Interviewer: A tryptophan on one of the target's helices marks this site, which runs from a beta sheet across neighbouring helices. The target is eukaryotic translation initiation factor 4E family member 3, from Glomeromycetes.

Its sequence is: MFFLEEYEENLKSVATVNTVQSFWAVYNNIIGPEQLQLRSSLHFMKSGIRPVWEDPHNENGGAWSFRVNKSDSQEVWRELLMLLIGEQFEDVVAKDDDIFGLTVSSRFNSDIFAIWNKNADSHENSKVMNKLQELLEHIELQSPYYKVHKDHAAFKKQDANGKD

The starting minibinder, 78 residues long, is: MKKYTFPYPGLTLVITSSKPSEPYKSEEARKKAESLIEAAEKKGNGPKLSPEEAEAVKKRFEKKGLSSEFLKKLFEKN

A model of the two together, with the target as the first chain:
Amino acid sequence: MFFLEEYEENLKSVATVNTVQSFWAVYNNIIGPEQLQLRSSLHFMKSGIRPVWEDPHNENGGAWSFRVNKSDSQEVWRELLMLLIGEQFEDVVAKDDDIFGLTVSSRFNSDIFAIWNKNADSHENSKVMNKLQELLEHIELQSPYYKVHKDHAAFKKQDANGKD
Amino acid sequence: MKKYTFPYPGLTLVITSSKPSEPYKSEEARKKAESLIEAAEKKGNGPKLSPEEAEAVKKRFEKKGLSSEFLKKLFEKN
């Protein structure tokens, strides 16, 4: 007899930090992306915003997404977080936009990064990926694209019976 | 040492997994991080990089126009 169990993703808030110093206290004591279990993710999100498209803050938002080789993920994760805590996305997003957080997700062949923003409509005028490609010119950022959360919600409903 | 407070309420570390999961390297690391968070108002804890790695990162950031004030905030003791 075969049992097919549905797995539910579990979100766990682990720590909240409000200074650069306390951020490093957490970061230096957690696992890196290469130690994540397959299909697991680490997120650093501005407090009060969950890393899911269903969160009300994400209603009109989206994320820049790209893949990297697993051997590059630790460096990319660190560099993106340095930009976030250093307020360095400000000059590459629209005036009425905001960067909500960063995600790294473990997958079989590579890792997926996401940069969450408030306003999906403004992403075409942003220079986020340009800044990243310049900063990380020694690392290949693979298959970059922008995901609009509203499109994900529509896609999910359409594929509810056949997609994971 | 100067404290660099975010201009927003904070950053929250979240882990997403299909099984119960704990992102700290060990129980000792968790206790250390919690203690350091409580005390961090008075101490700096930059990234744990070798001197060579730290210099490479700083040089790359400087080449892209990031200020020495920004780099000081990130590294504190390099």

How do they meet?

Designer: The binder pairs a strand with the target's sheet and lays helices and loops around that tryptophan, W24, and the target's M82. All structures and outcomes here are computed, and none has been checked by experiment. Each design is compared with the parent, the best so far, and substitutions always refer to the binder.

Interviewer: What does A29V do? The alanine, in the first helix, touches target N29.

Designer: It ranks higher and becomes the parent. The valine has no steady contact in this prediction, but binder I15 gains target V14 and binder S18 reaches target L38 and R39. The benefit may be indirect, through how the binder settles.

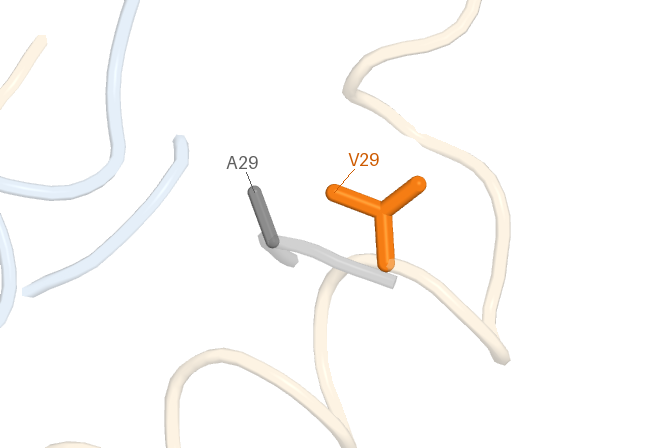
A29V is shown with the old binder laid onto the new pose and no target residue near enough to draw; close-ups colour old side chains gray, new ones orange and target residues blue. Each close-up shows one of several predicted models, with close polar atoms joined by dashes; the text goes by what most predictions agree on, which may be fewer bonds.

Interviewer: And G46Q, where the loop glycine's backbone hydrogen-bonds to target N28?

Designer: The rank is about level, so the parent stays. Glutamine keeps that bond, which needs no particular side chain.

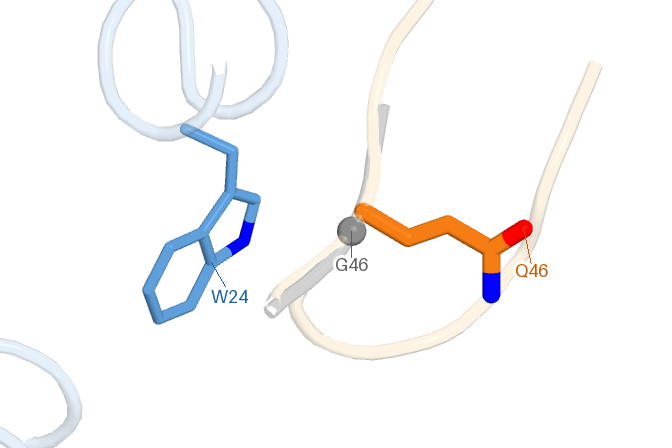
G46Q is shown with target W24.

Interviewer: Take K3E+P9I+R30K+K64P. K3 rests on target T19, P9 grazes target N18 and S47, and R30 grazes target V14. K64 lies against target E134 and L135 and forms a salt bridge with E137.

Designer: That is a large predicted loss, and the binder can no longer be placed reliably. Proline at 64 removes the charge and could disrupt the second helix, though the other substitutions may share the blame.

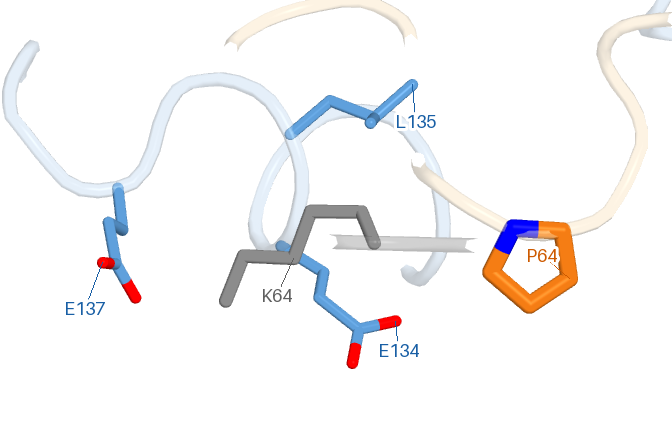
K64P, laid onto the parent's pose, is shown with target E134, L135 and E137.

Interviewer: F75Y adds just a hydroxyl to a third-helix ring that sits on target M82.

Designer: Predicted affinity is far lower. Tyrosine only brushes M82, and binder K48 loses its backbone bond to target N28. The hydroxyl probably fits poorly in these nonpolar surroundings and displaces the ring.

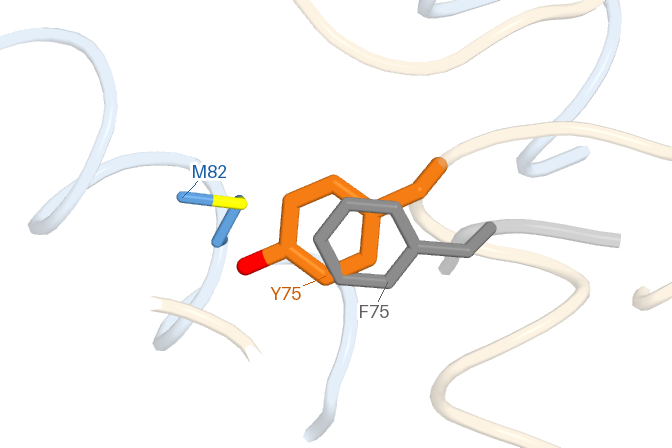
F75Y is shown with target M82.

Interviewer: What about F6L+N45A+V57I+L74I? On the target, F6 covers V17 through V20 and I85, N45 skims Q21, W24, A25 and N28, and V57 skims E79 and M82. L74 contacts M82 and I85, with a backbone bond to W24.

Designer: This design is expected to be a stronger binder, and all four substitutions carry forward in the new parent. A45 settles on target A25 and I57 on target M82. I74 keeps the leucine's contacts, and L6 gives up only target V20. Closer nonpolar packing is a plausible reason, but no substitution can be credited alone.

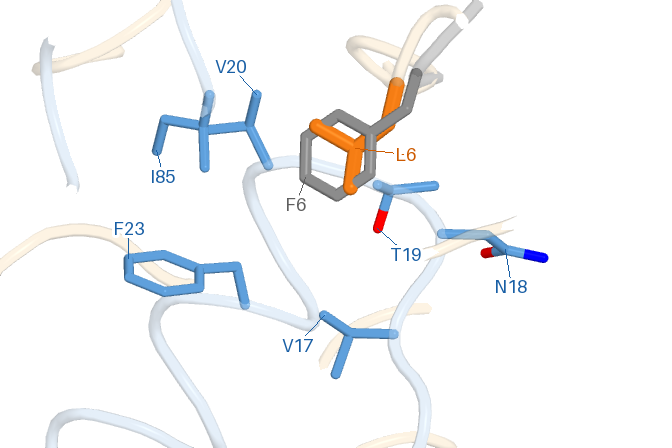
F6L is shown with target V17, N18, T19, V20, F23 and I85.

Interviewer: Consider K2E+Y4F+L13Q+F70M. K2 and Y4 bond through their backbones to target Q21, and Y4 also holds target V20. L13, in the strand, nestles against target V14, I30 and F44, while F70 covers target M82, G86 and Q88.

Designer: It is inferior by the score. E2 and F4 preserve their contacts, but M70 retains only G86. Q13 keeps the strand pairing and bonds to the backbone of target H43, yet puts a polar amide among target V26, I30 and F44. Either that mismatch or the thinner packing at 70 could be responsible.

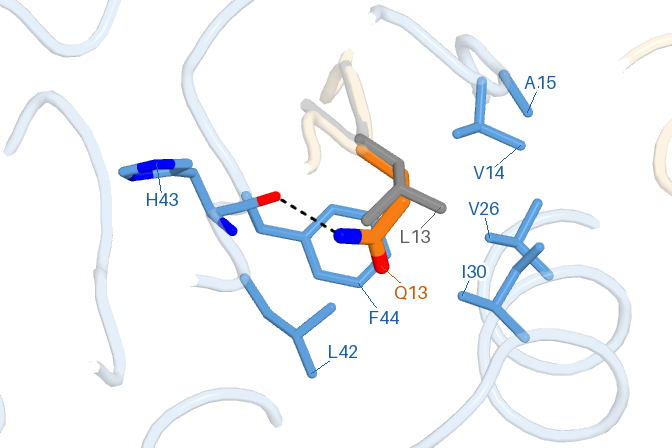
L13Q is shown with target V14, A15, V26, I30, L42, H43 and F44.

Interviewer: How does L13R fare alone? Besides filling that patch, the leucine pairs its backbone with target V14 and A15.

Designer: It ranks far lower. Arginine leaves the patch for target T16 and pairs with target M45, while binder G10 and L11 lose their backbone bonds to target S47 and V17. The strand seems to slip out of register to avoid burying a charge.

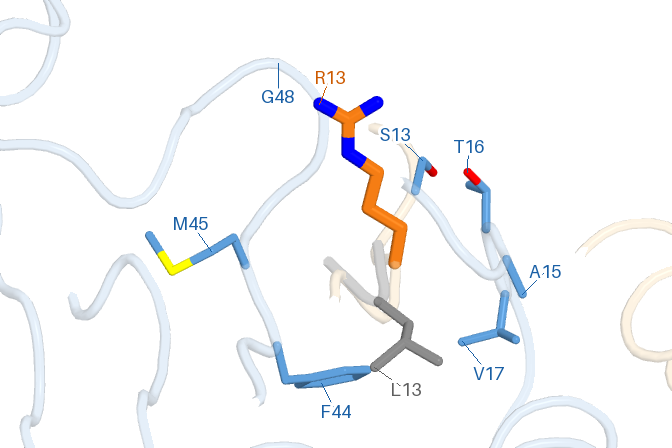
L13R is shown with target S13, A15, T16, V17, F44, M45 and G48.

Interviewer: Now V14T+L49K+L66F+F70I. The binder's V14 pairs with target H43 and touches target L11 and P51. L49 leans on target R78, L66 on target Q88 and L135, and F70 on target M82, G86 and Q88.

Designer: A much weaker binder is expected. T14 keeps its contacts, but K49 puts a positive charge beside R78. F66 trades L135 for target L83, and I70 hardly reaches G86 and Q88. Repulsion and disturbed packing may both contribute.

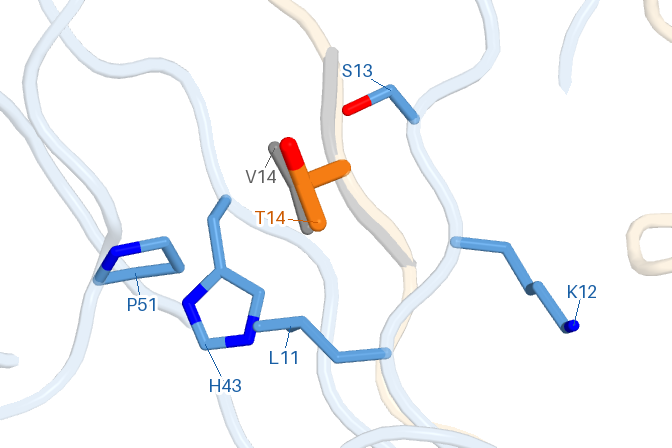
V14T is shown with target L11, K12, S13, H43 and P51.

Interviewer: S21D changes a loop serine with no lasting target contact.

Designer: Predicted affinity is essentially unchanged. Aspartate finds no steady partner either, which probably explains it.

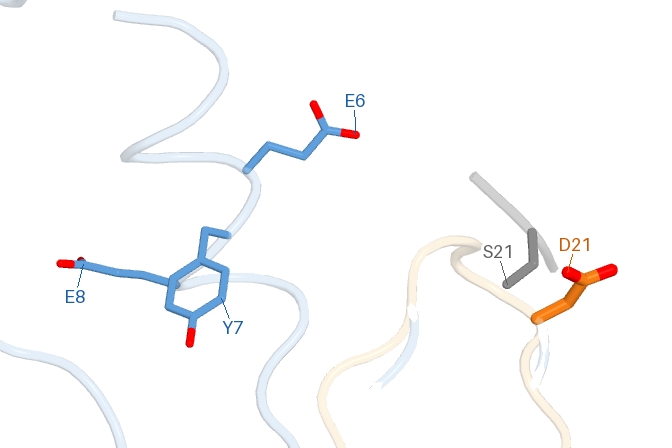
S21D is shown with target E6, Y7 and E8.

Interviewer: And K2S+Y4L+L6V+G10V? K2 bonds to target Q21, Y4 to target V20 and Q21, and G10 to target S47. L6 pairs with target N18 and touches target V17, T19 and I85.

Designer: The result is a predicted loss. V10 keeps its bond and adds contact with N18, but S2 lets go, L4 touches only T19, and V6 merely skims N18 and T19. The N-terminal segment appears to peel away, perhaps because the smaller side chains anchor it less well.

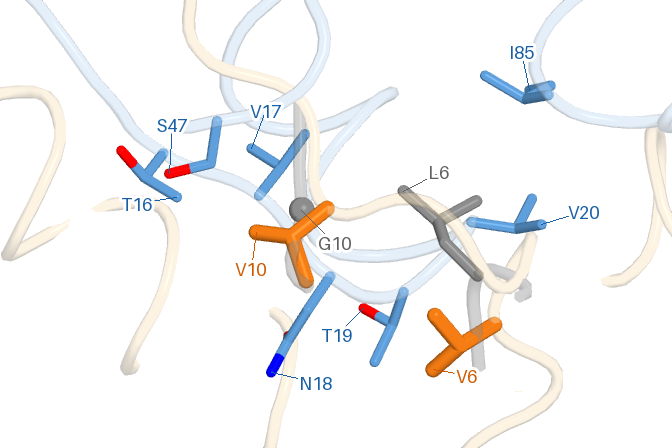
G10V and L6V are shown with target T16, V17, N18, T19, V20, S47 and I85.

Interviewer: K19E reverses the charge of a loop lysine that just brushes target Q37.

Designer: By the score, it is about even with the parent. Glutamate makes no steady contact, so the position probably faces solvent.

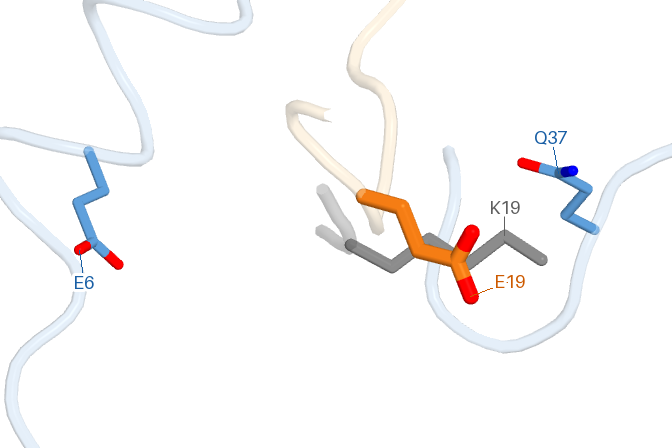
K19E is shown with target E6 and Q37.

Interviewer: What happens with E22R+K32R+A40R+I74Y? E22 and K32 have no steady partners, and A40 grazes target Q21, S22 and A25. I74 sits on target M82 and I85, its backbone bonded to target W24.

Designer: Predicted affinity falls sharply. R32 gains target I30 and I31, while R22 and R40 make only glancing contacts. Y74 still touches M82 and I85 and bonds to the M82 backbone, but loses W24. Binder I37 also leaves target V17 and S22. Bulk at 40 or 74 may push the helices out of place.

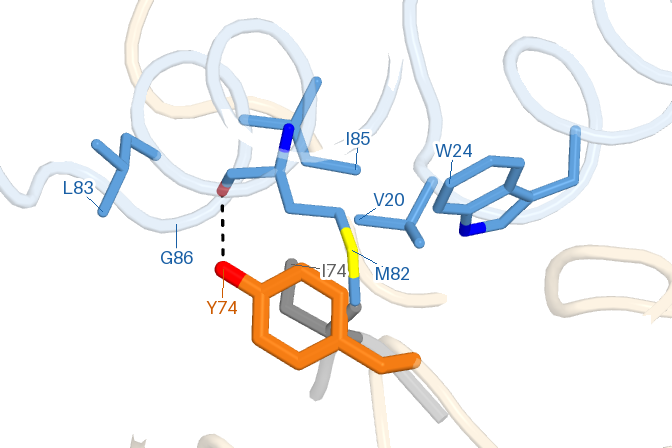
I74Y is shown with target V20, W24, M82, L83, I85 and G86.

Interviewer: Take K73M. This third-helix lysine touches target V20 and forms a salt bridge with target E87.

Designer: It ranks about the same. Methionine keeps V20 and loses the salt bridge, which suggests that the charge pair adds little.

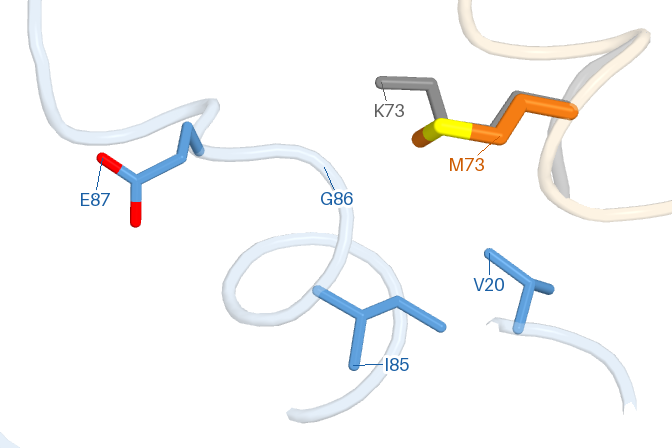
K73M is shown with target V20, I85, G86 and E87.

Interviewer: And K19R, at the lysine brushing target Q37?

Designer: There is no appreciable predicted gain or loss. Like glutamate, arginine finds no lasting partner, so charge seems unimportant here.

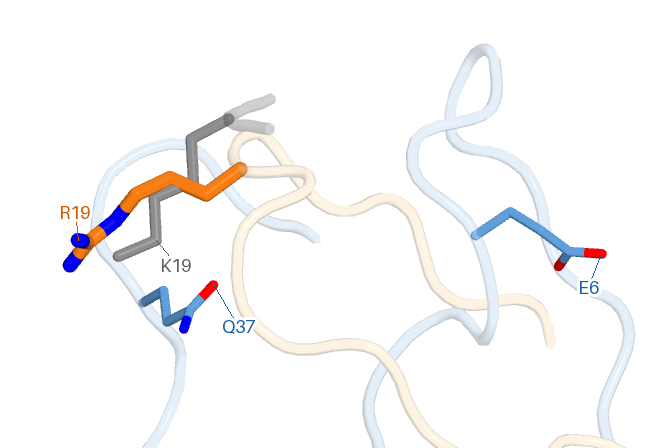
K19R is shown with target E6 and Q37.

Interviewer: P9L replaces the loop proline that grazes target N18 and S47.

Designer: The design is comparable by the score. Leucine only skims those residues and target T16, apparently burying too little surface to matter.

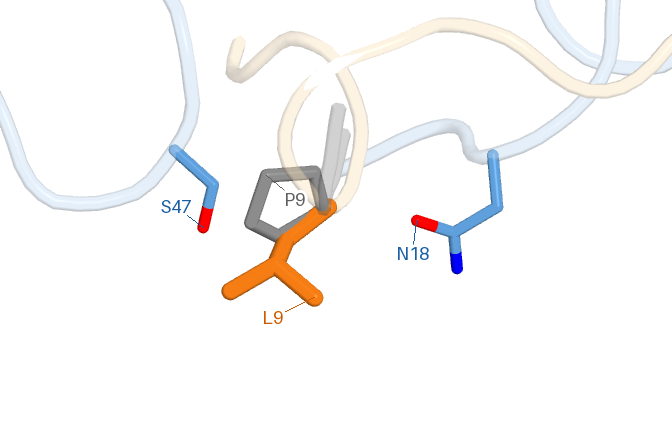
P9L is shown with target N18 and S47.

Interviewer: What about F70I by itself, replacing the ring over target M82, G86 and Q88?

Designer: Predicted affinity holds about steady. Isoleucine keeps G86 and Q88, while binder F61 gains target L83 and binder I74 gains G86, perhaps compensating for the lost M82 contact. So F70I alone doesn't explain the drop when it came with V14T+L49K+L66F.

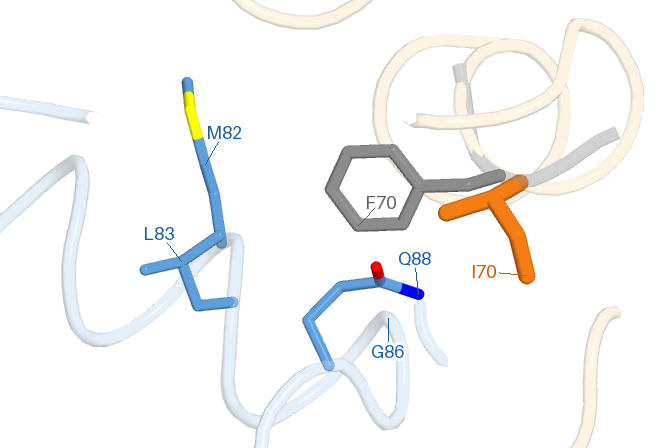
F70I is shown with target M82, L83, G86 and Q88.

Interviewer: Consider L49I+F61M+K64R+I74A. On the target, L49 touches R78, F61 touches E79 and M82, and K64 meets E134, L135 and E137. I74 covers M82 and I85 and bonds to W24.

Designer: It is far inferior by the score. I49 and R64 keep their contacts, but M61 loses E79 and A74 retains only the W24 bond. New salt bridges, from binder E53 to R78 and binder K63 to E137, don't rescue it. Lost packing around M82 is the likeliest cause, though it isn't isolated.

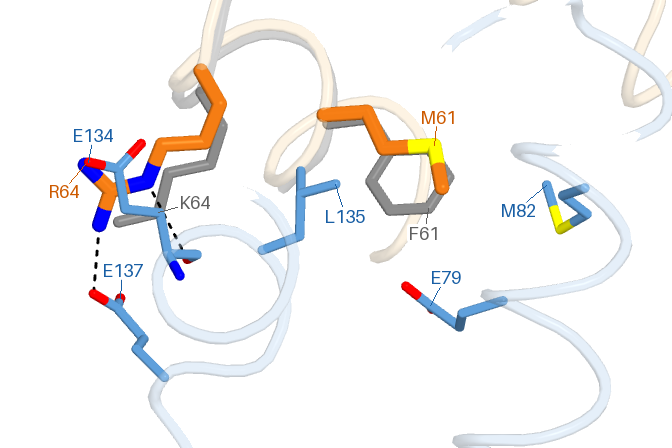
K64R and F61M are shown with target E79, M82, E134, L135 and E137.

Interviewer: Which design is best overall?

Designer: The one carrying F6L+A29V+N45A+V57I+L74I, which ranks far higher than the start and has a confidently predicted interface.

Its sequence is: MKKYTLPYPGLTLVITSSKPSEPYKSEEVRKKAESLIEAAEKKGAGPKLSPEEAEAIKKRFEKKGLSSEFLKKIFEKN

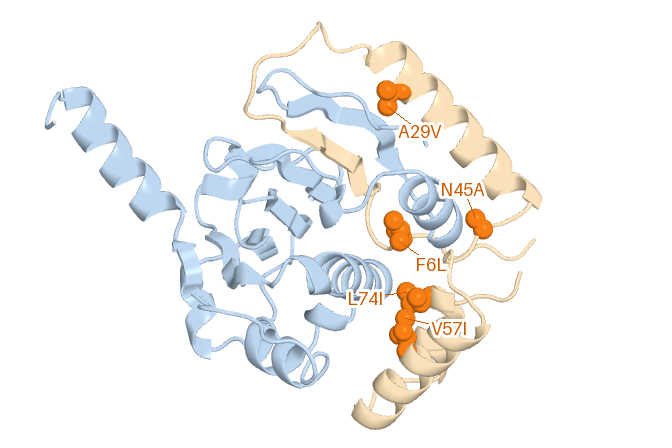
The final complex has the target in pale blue and the binder in pale orange, with side chains that differ from the start as orange spheres.

Interviewer: What does this target want from a binder?

Designer: The predictions favor a strand at binder positions 11 to 16 paired with the target's sheet, with nonpolar L13 against target V14, I30 and F44. They also favor a hydrophobic cluster around target M82, made of binder I57, F61, I74 and F75, with phenylalanine or isoleucine at 70. Binder Y4 and L6 hold the N-terminal segment on the target, while R60 meets target E75 and E79 and K64 meets target E137. Binder positions 9, 19, 21, 46 and 73 tolerate the substitutions tried.

The clearest things to avoid are arginine at 13 and tyrosine at 75. On weaker evidence, from combined substitutions, the predictions also disfavor glutamine at 13, proline at 64, lysine at 49 beside target R78, a shrunken N-terminal anchor, and a much larger or smaller side chain at 74.